# Side-chain changes in a nanobody modelled against an AcrR-family regulator

The starting design was a nanobody (VHH) positioned against a largely helical surface of an AcrR-family DNA-binding transcriptional regulator from Bacteroidota.

Target sequence: MGIVERKEREKLEMRERILETATHIFIEEGYEKASIRKIADRIEYSPATIYLYFKDKNELFYAIQEQAFTFFLEHLNQSDSIENPFDRLFRMGELYVEFARKHPEYYDLMFIMRAPMKHLKEDNQDEWDQGFACLDCLRHVVNACMAQGLLKPMPTEVATLSIWSFMHGLVSLAIRERCSMYPEEVFPTLMQESIKQFLNNMRA

Starting binder sequence: EVKLVESGGGLVQPGGSLRLSCAASGSIVRFLSMGWYRQTPGKQRDLVADILRRGNTYYGDSVKGRFTISRDNTKNTVYLQMNSLKPEDTAVYYCYGNEYLSLNYWGQGTQVTVSS

Structure prediction before any mutation:
């Protein structure tokens, strides 16, 4: 390993330490309290040091969103062992709800908050790579269902968007506390039965 | 209307190789994903390989490491390189593609037979 490669590795390691610290503050105290100053204080550096790696809070939180998507996709991949594609699709729905309920801060950052998307717009990036990767995972399972005649005939993209939209709406209502009209002892079962019915209505 | 036509199937000995081609009658840039499924008599179609517009690839468990899917947008063709073929790879191989607002496109299939 040459001197140049070592310095580049050390720079990457520092960037990851900033991200890790920012993530811990975000999970513990929320988005608003995860300031550049607080992150810098926690790792015992100046705010100027943070700005060497991230232009602003938007870029920092876009990077955290990228890590959250990696974690999310690994969680969904637990369904990969299920041979029947329709059963796999249902299992993906269960895992989706589990992730959103256990990690509402990550879910909010990934799919609801505008702030990280401001970085994408400001950098003139054309694509939201993490969103595409997430959708590709679902599209692949939907394609398998269609190939086996397990879903009603429709364009794969219509089915994919419909399933994603339903799941997003369901969990967004839950994690943003819009489901308080339902008793706590009933609500988890109601969510599961709603997913089951939605997917069954798409079944061939 | 785009048609998909498979070619390159045939009889090959165990351990051999084949290269399947799926030629489209129009531009394949329009497809969000293209790929290959295979079917033996009396069984469901199983995933062989899938390639997305962005370049990501997916493979069935039984073919990982042996098969490689690729796409040539200028020739409107998707390829499946099949190496280290086994008797259980014997099947009809179907090319497919999907786009935003249409049902999936399927080819007529090409027979691959692996036997001594």
């Amino acid at each position: 390993m040459g001197i140049v490669e070592r310095k580049e590795r050390e720079k990457l390691e520092m960037r990851e330490r900033i991200l890790e610290t920012a993530t811990h503050i975000f999970i513990e105290e929320g988005y608003e309290k995860a300031s550049i100053r607080k992150i810098a204080d926690r790792i015992e550096y100046s705010p100027a040091t943070i700005y060497l790696y991230f232009k602003d809070k938007n870029e920092l939180f876009y990077a955290i969103q990228e890590q959250a998507f990696t974690f999310f996709l690994e969680h969904l991949n637990q369904s990969d062992s299920i041979e029947n594609p329709f059963d796999r699709l249902f299992r993906m729905g269960e895992l989706y709800v589990e992730f959103a309920r256990k990690h509402p801060e990550y879910y909010d950052l990934m799919f609801i908050m505008r702030a990280p998307m401001k970085h994408l717009k400001e950098d003139n990036q054309d694509e939201w790579d993490q969103g595409f990767a997430c959708l590709d995972c679902l599209r692949h399972v939907v394609n398998a269902c269609m190939a086996q005649g397990l879903l009603k005939p429709m364009p794969t993209e219509v089915a994919t968007l419909s399933i994603w939209s339903f799941m997003h709406g369901l969990v967004s209502l839950a994690i943003r506390e819009r489901c308080s009209m339902y008793p706590e002892e009933v609500f988890p079962t109601l969510m599961q039965e709603s997913i089951k019915q939605f997917l069954n209505n798409m079944r061939a | 209307e785009v048609k998909l036509v498979e070619s390159g199937g045939g009889l090959v000995q165990p351990g051999g190789s084949l290269r399947l081609s799926c030629a489209a009658s129009g531009s394949i840039v329009r497809f969000l994903s293209m790929g290959w499924y295979r079917q033996t008599p009396g069984k469901q179609r199983d995933l062989v390989a899938d390639i997305l517009r962005r370049g990501n690839t997916y493979y069935g468990d039984s073919v990982k490491g042996r098969f490689t899917i690729s796409r040539d947008n200028t020739k409107n063709t998707v390829y499946l390189q099949m190496n280290s073929l086994k008797p259980e790879d014997t099947a009809v191989y179907y090319c497919y593609g999907n786009e935003y607002l249409s049902l999936n496109y399927w080819g007529q299939g090409t027979q691959v037979t692996v036997s001594s």

All structures and effects on binding described here were computed, not measured. Residues are numbered sequentially along each chain, without an antibody numbering scheme.

The binder's CDR1 placed L32 against target E157, while S33 hydrogen-bonded to target N143. In CDR2, R54 formed salt bridges with target E127 and D129, and L52 and Y58 rested on target D136 and H140, respectively. CDR3 covered the target stretch from P153 to E157, and framework residues met target H140, A144, A147 and Q148. Each mutant was built from, and compared with, the best design up to that point, termed the incumbent.

## 1. Mutant N56S/L103P

The paired changes N56S/L103P in the binder were predicted to weaken binding. In CDR3, L103 had lain against target loop residues P153 and M154, whereas proline only grazed target P155. In CDR2, serine lost the faint contact of N56 with target D136. Reduced hydrophobic cover of the loop was a plausible cause, although the two changes were not separated.

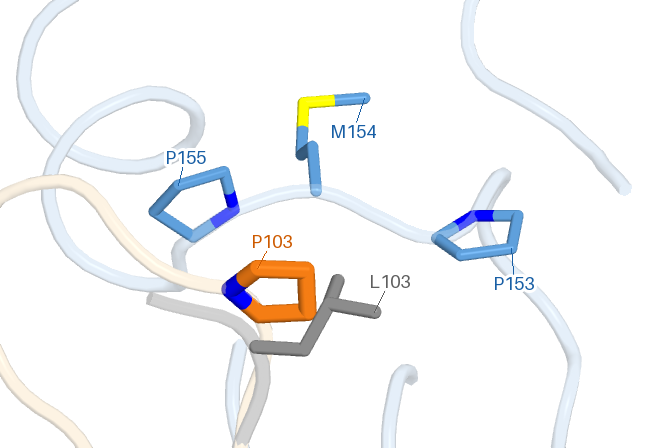
L103P beside target P153, M154 and P155, with the old side chain in gray, the new one in orange and target residues in blue. Dashes in these pictures mark polar contacts in a single prediction; a bond that most other predictions lack is treated as absent in the text.

## 2. Mutant N56R/T57I

The binder was changed by N56R/T57I in CDR2, and what followed was a predicted enhancement of binding. R56 lightly touched target A133 as well as D136, position 57 had no persistent target contact as either residue, and binder D50 came to rest against target H140. A positive charge near D136 may have helped, but neither change could be credited alone. Both were carried forward in the new incumbent.

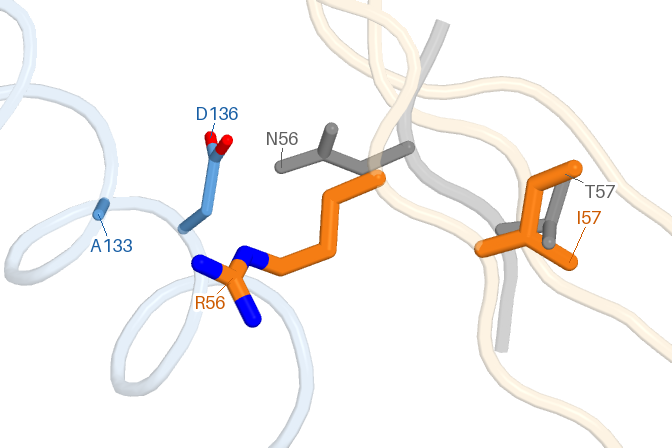
N56R/T57I with target A133 and D136.

## 3. Mutant Y96F/Y100V

The modelled interface after Y96F/Y100V in CDR3 was plausibly about as stable as before. Lacking the hydroxyl, F96 lost the tyrosine's hydrogen bond to target N143 and most of its packing there. V100 settled against target E157, which Y100 had only brushed, and binder N98 gained a hydrogen bond to E157. Gains and losses may have cancelled, and the incumbent was retained.

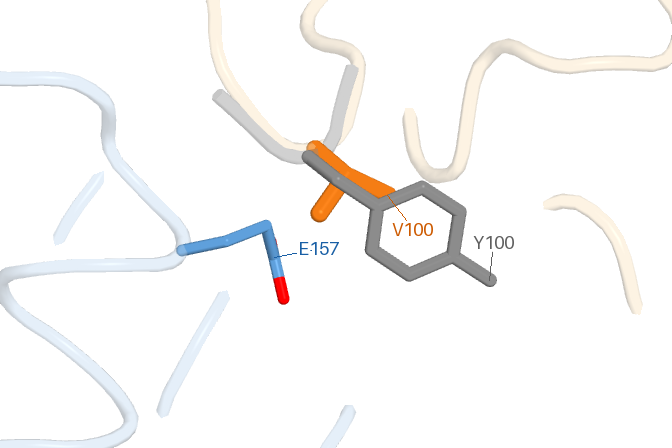
Y100V with target E157.

## 4. Mutant Y58S

In the Y58S mutant, predicted recognition of the target was far poorer than in the incumbent. The CDR2 tyrosine had packed against target H140, which the short serine scarcely reached. Binder L32, D50 and R45 also lost contacts with target R139, H140 and the Q148 backbone region, respectively. The ring therefore seemed to help seat the binder as a whole.

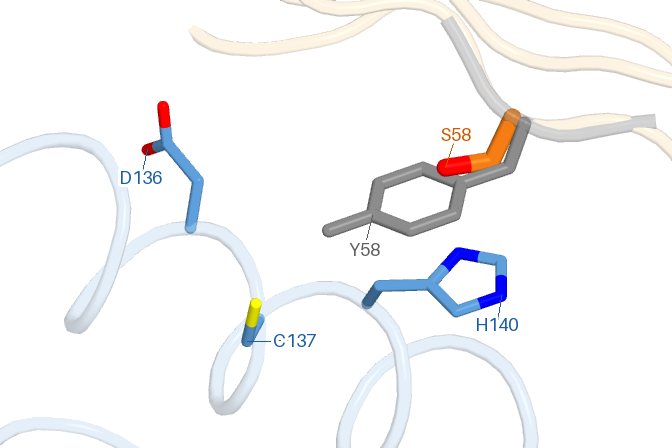
Y58S with target D136, C137 and H140.

## 5. Mutant L32G/Y58T

The CDR1 and CDR2 changes L32G/Y58T were predicted to weaken binding greatly. Glycine gave up the leucine's packing on target R139 and E157, while T58 still lay against target H140. Binder R56 gained a salt bridge to target D136, but hydrogen bonds from binder S33 to target N143 and from binder R45 to target Q148 disappeared. Either reduction in side-chain size could have been responsible.

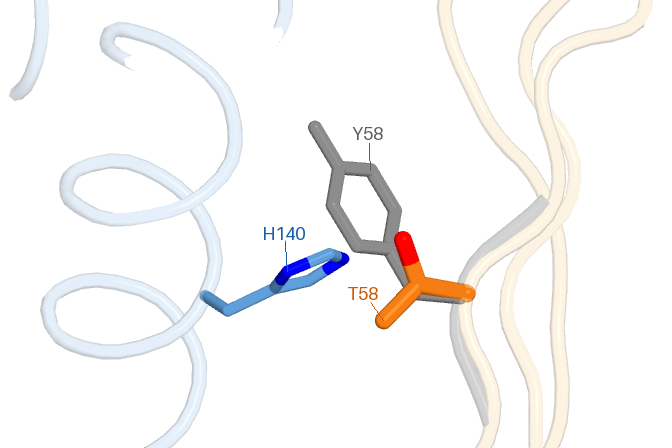
Y58T with target H140, the old binder superimposed on the new pose.

## 6. Mutant S33M

Changing the binder by S33M in CDR1 brought an enhancement of computed binding. The serine's hydrogen bond to target N143 gave way to methionine packing against both R139 and N143. Binder R56 settled onto target A133 and binder Y58 gained a hydrogen bond to the target C137 backbone, while binder N98 and N104 lost their hold on target T156. The long, flexible side chain probably filled space that serine had left open. S33M joined N56R/T57I in the incumbent.

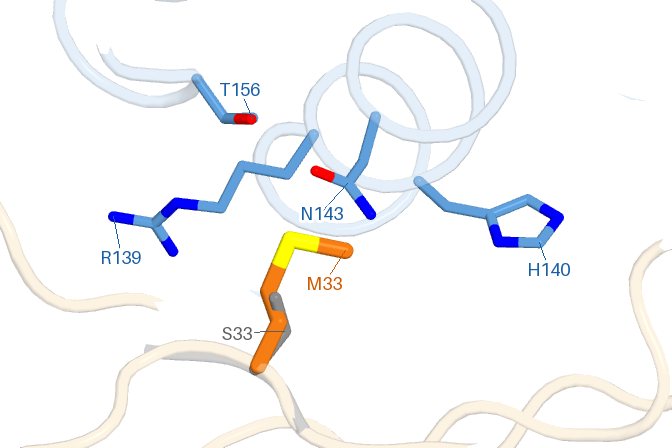
S33M with target R139, H140, N143 and T156.

## 7. Mutant D50N

After D50N in CDR2, the modelled interface was plausibly far less stable. Both aspartate and asparagine hydrogen-bonded to target H140, and binder M33 and N104 even gained contacts, so the contacts did not explain the result. One possibility was that the charged carboxylate suited the histidine better than a neutral amide of similar shape.

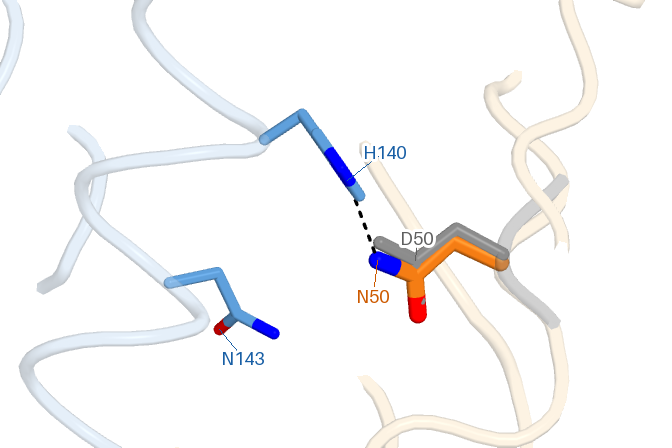
D50N with target H140 and N143.

## 8. Mutant N98H/N104S

In the N98H/N104S mutant, recognition was predicted to be much poorer than in the incumbent. Both CDR3 asparagines had hydrogen-bonded to target N143. H98 instead packed on target T156 and bonded to E157, while S104 made only glancing contact with N143 and T156. Binder L103 also lost its packing on target P153. The new contacts apparently could not replace the amide network around N143.

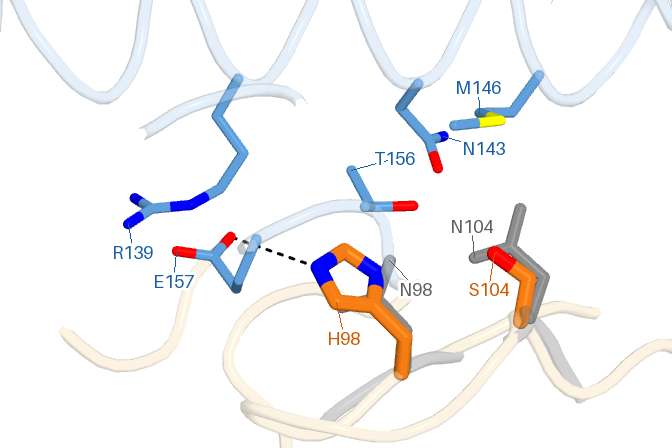
N98H/N104S with target R139, N143, M146, T156 and E157.

## 9. Mutant Y58D/L103W

The CDR2 and CDR3 changes Y58D/L103W were predicted to weaken binding severely. Y58 had engaged target C137 and H140, and L103 had covered target P153 to P155, but the mutant could not be placed reliably enough to assign new contacts. Removing the ring, adding an acid near target D136 or crowding the loop with tryptophan might each have contributed.

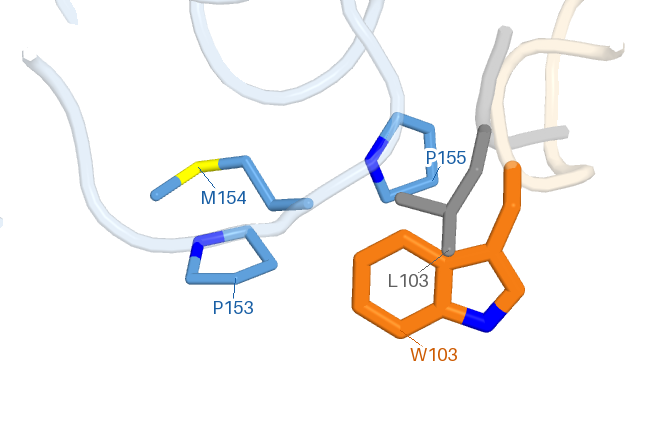
L103W with target P153, M154 and P155.

## 10. Mutant Y96W/L103I

The binder was changed by Y96W/L103I in CDR3, and a large impairment of predicted binding followed. W96 still packed on target N143 but made no hydrogen bond to it. I103 lay only against target M154, where leucine had spanned P153 to P155, and binder M33 lost its packing on N143. The larger ring or the isoleucine's branching near the backbone may have spoiled the fit.

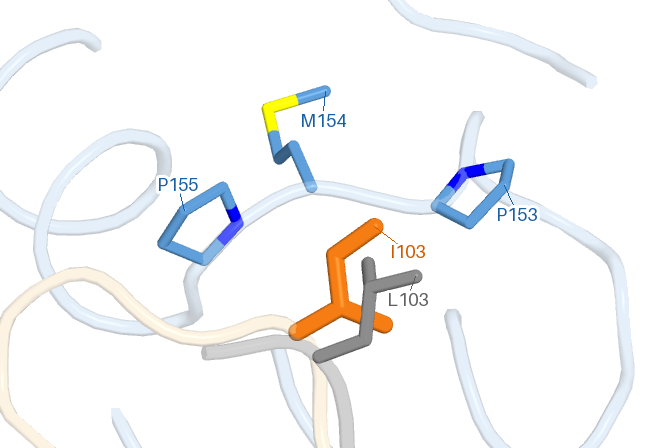
L103I with target P153, M154 and P155.

## 11. Mutant R54Y/Y100K

The interface after R54Y/Y100K was plausibly less stable in the prediction. In CDR2, Y54 kept the arginine's contact with target F132 and added D136 and R139. In CDR3, K100 lay against target E157 as the tyrosine had, without forming a salt bridge. The broader contact left the decline unexplained, although losing arginine near the acidic target residues E127 and D129 may have mattered.

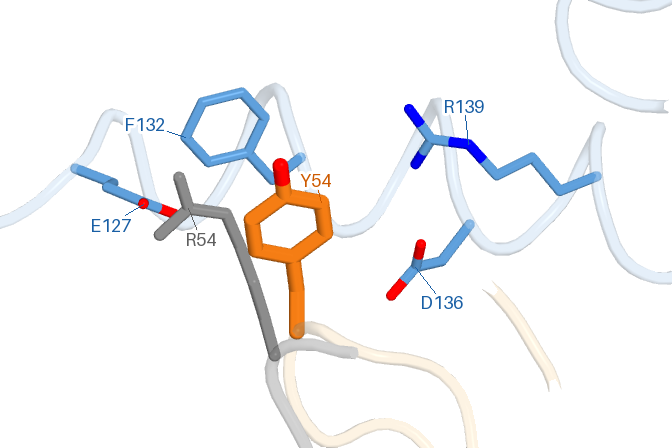
R54Y with target E127, F132, D136 and R139.

## 12. Mutant L52Y

In the L52Y mutant, computed recognition fell far below that of the incumbent. The CDR2 tyrosine retained the leucine's packing on target D136 and extended to R139. Other contacts rearranged: binder Y58 exchanged its hydrogen bond to the target C137 backbone for one to D136, and binder Y96 lost its bond to target N143. The ring was probably too bulky to fit without shifting the interface.

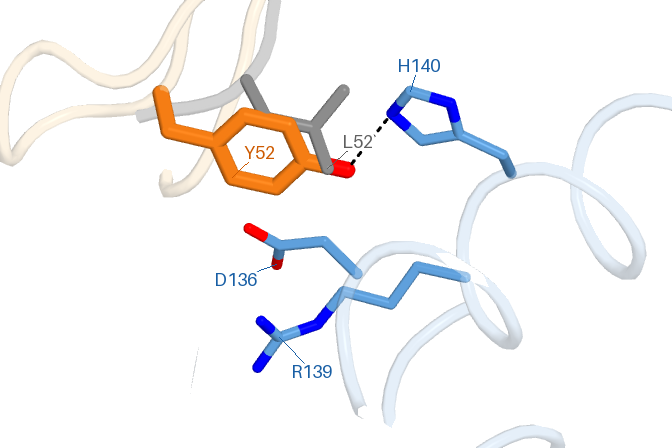
L52Y with target D136, R139 and H140.

## 13. Mutant Y58F

The CDR2 change Y58F was predicted to leave binding essentially as it was. Phenylalanine lost the hydrogen bond to the target C137 backbone but packed against D136, C137 and H140. Taken with the serine mutant, this suggested that the aromatic ring mattered and the hydroxyl was dispensable. The incumbent kept its tyrosine.

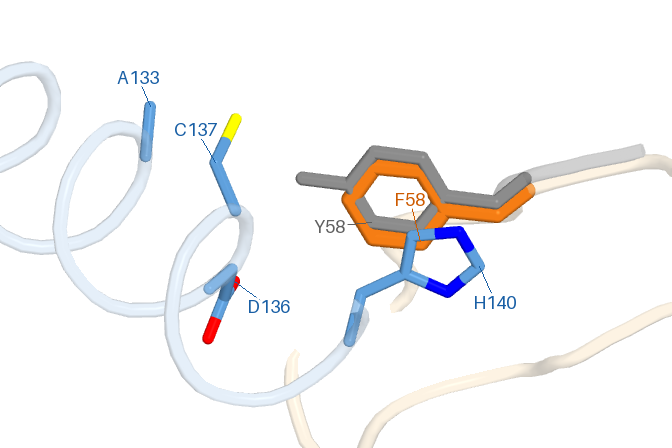
Y58F with target A133, D136, C137 and H140.

## 14. Mutant R54F/N104R

When the binder was changed by R54F/N104R, the predicted consequence was severe impairment. R54 in CDR2 had rested on target F132, and N104 in CDR3 had hydrogen-bonded to target N143. No dependable binding arrangement emerged for the mutant. A long arginine may have disrupted the network around N143, but the change at position 54 could equally have contributed.

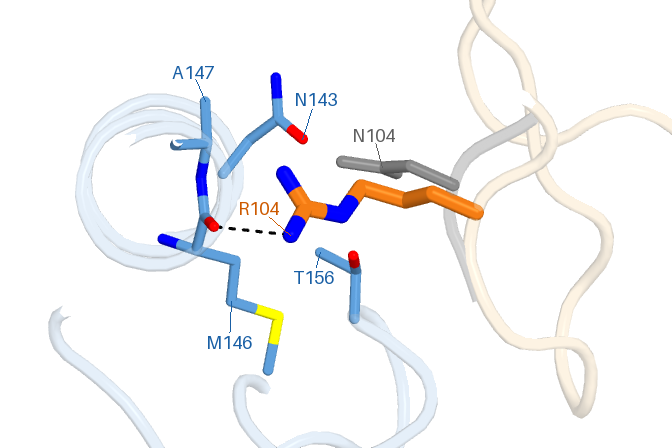
N104R with target N143, M146, A147 and T156.

## 15. Mutant L101V

The modelled interface after L101V in CDR3 was plausibly much less stable. Leucine had only skimmed target P155 and V158, and valine kept the light contact with P155, while binder Y100 lost its packing on target E157. These small differences hardly explained so large an effect; the leucine may have supported the shape of CDR3.

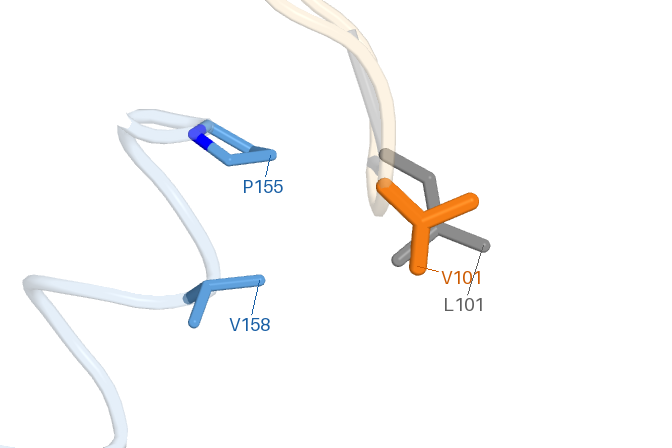
L101V with target P155 and V158.

## The resulting design

The best design overall carried S33M/N56R/T57I. It was predicted to bind far better than the starting design, and its interface was modelled with confidence.

Final binder sequence: EVKLVESGGGLVQPGGSLRLSCAASGSIVRFLMMGWYRQTPGKQRDLVADILRRGRIYYGDSVKGRFTISRDNTKNTVYLQMNSLKPEDTAVYYCYGNEYLSLNYWGQGTQVTVSS

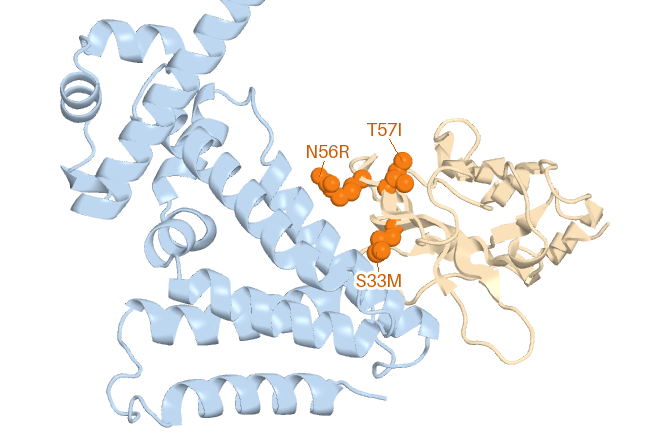
The whole final complex, with the target in pale blue, the binder in pale orange and side chains differing from the start as orange spheres.

## What the target wants from a binder

The predictions favored an interface centered on target H140 and N143. Around H140, they preferred an aromatic ring at binder position 58, either tyrosine or phenylalanine, and aspartate at 50. At N143, they favored methionine packing from binder position 33, with hydrogen bonds from binder Y96, N98 and N104 in the best design. Leucine suited binder position 52, against target D136, and position 101, near the target loop. Binder L32, R54, L103 and the R56/I57 pair also belonged to the favored design, though they were only ever changed in combination.

The predictions argued against serine at binder position 58, a neutral amide at 50, a bulky ring at 52 and valine at 101. Less decisively, they discouraged replacing L103 over target P153 to P155 or disturbing the asparagines at target N143. Added contacts alone did not ensure better predicted binding, which seemed to depend more on side chains that fitted without displacing their neighbors.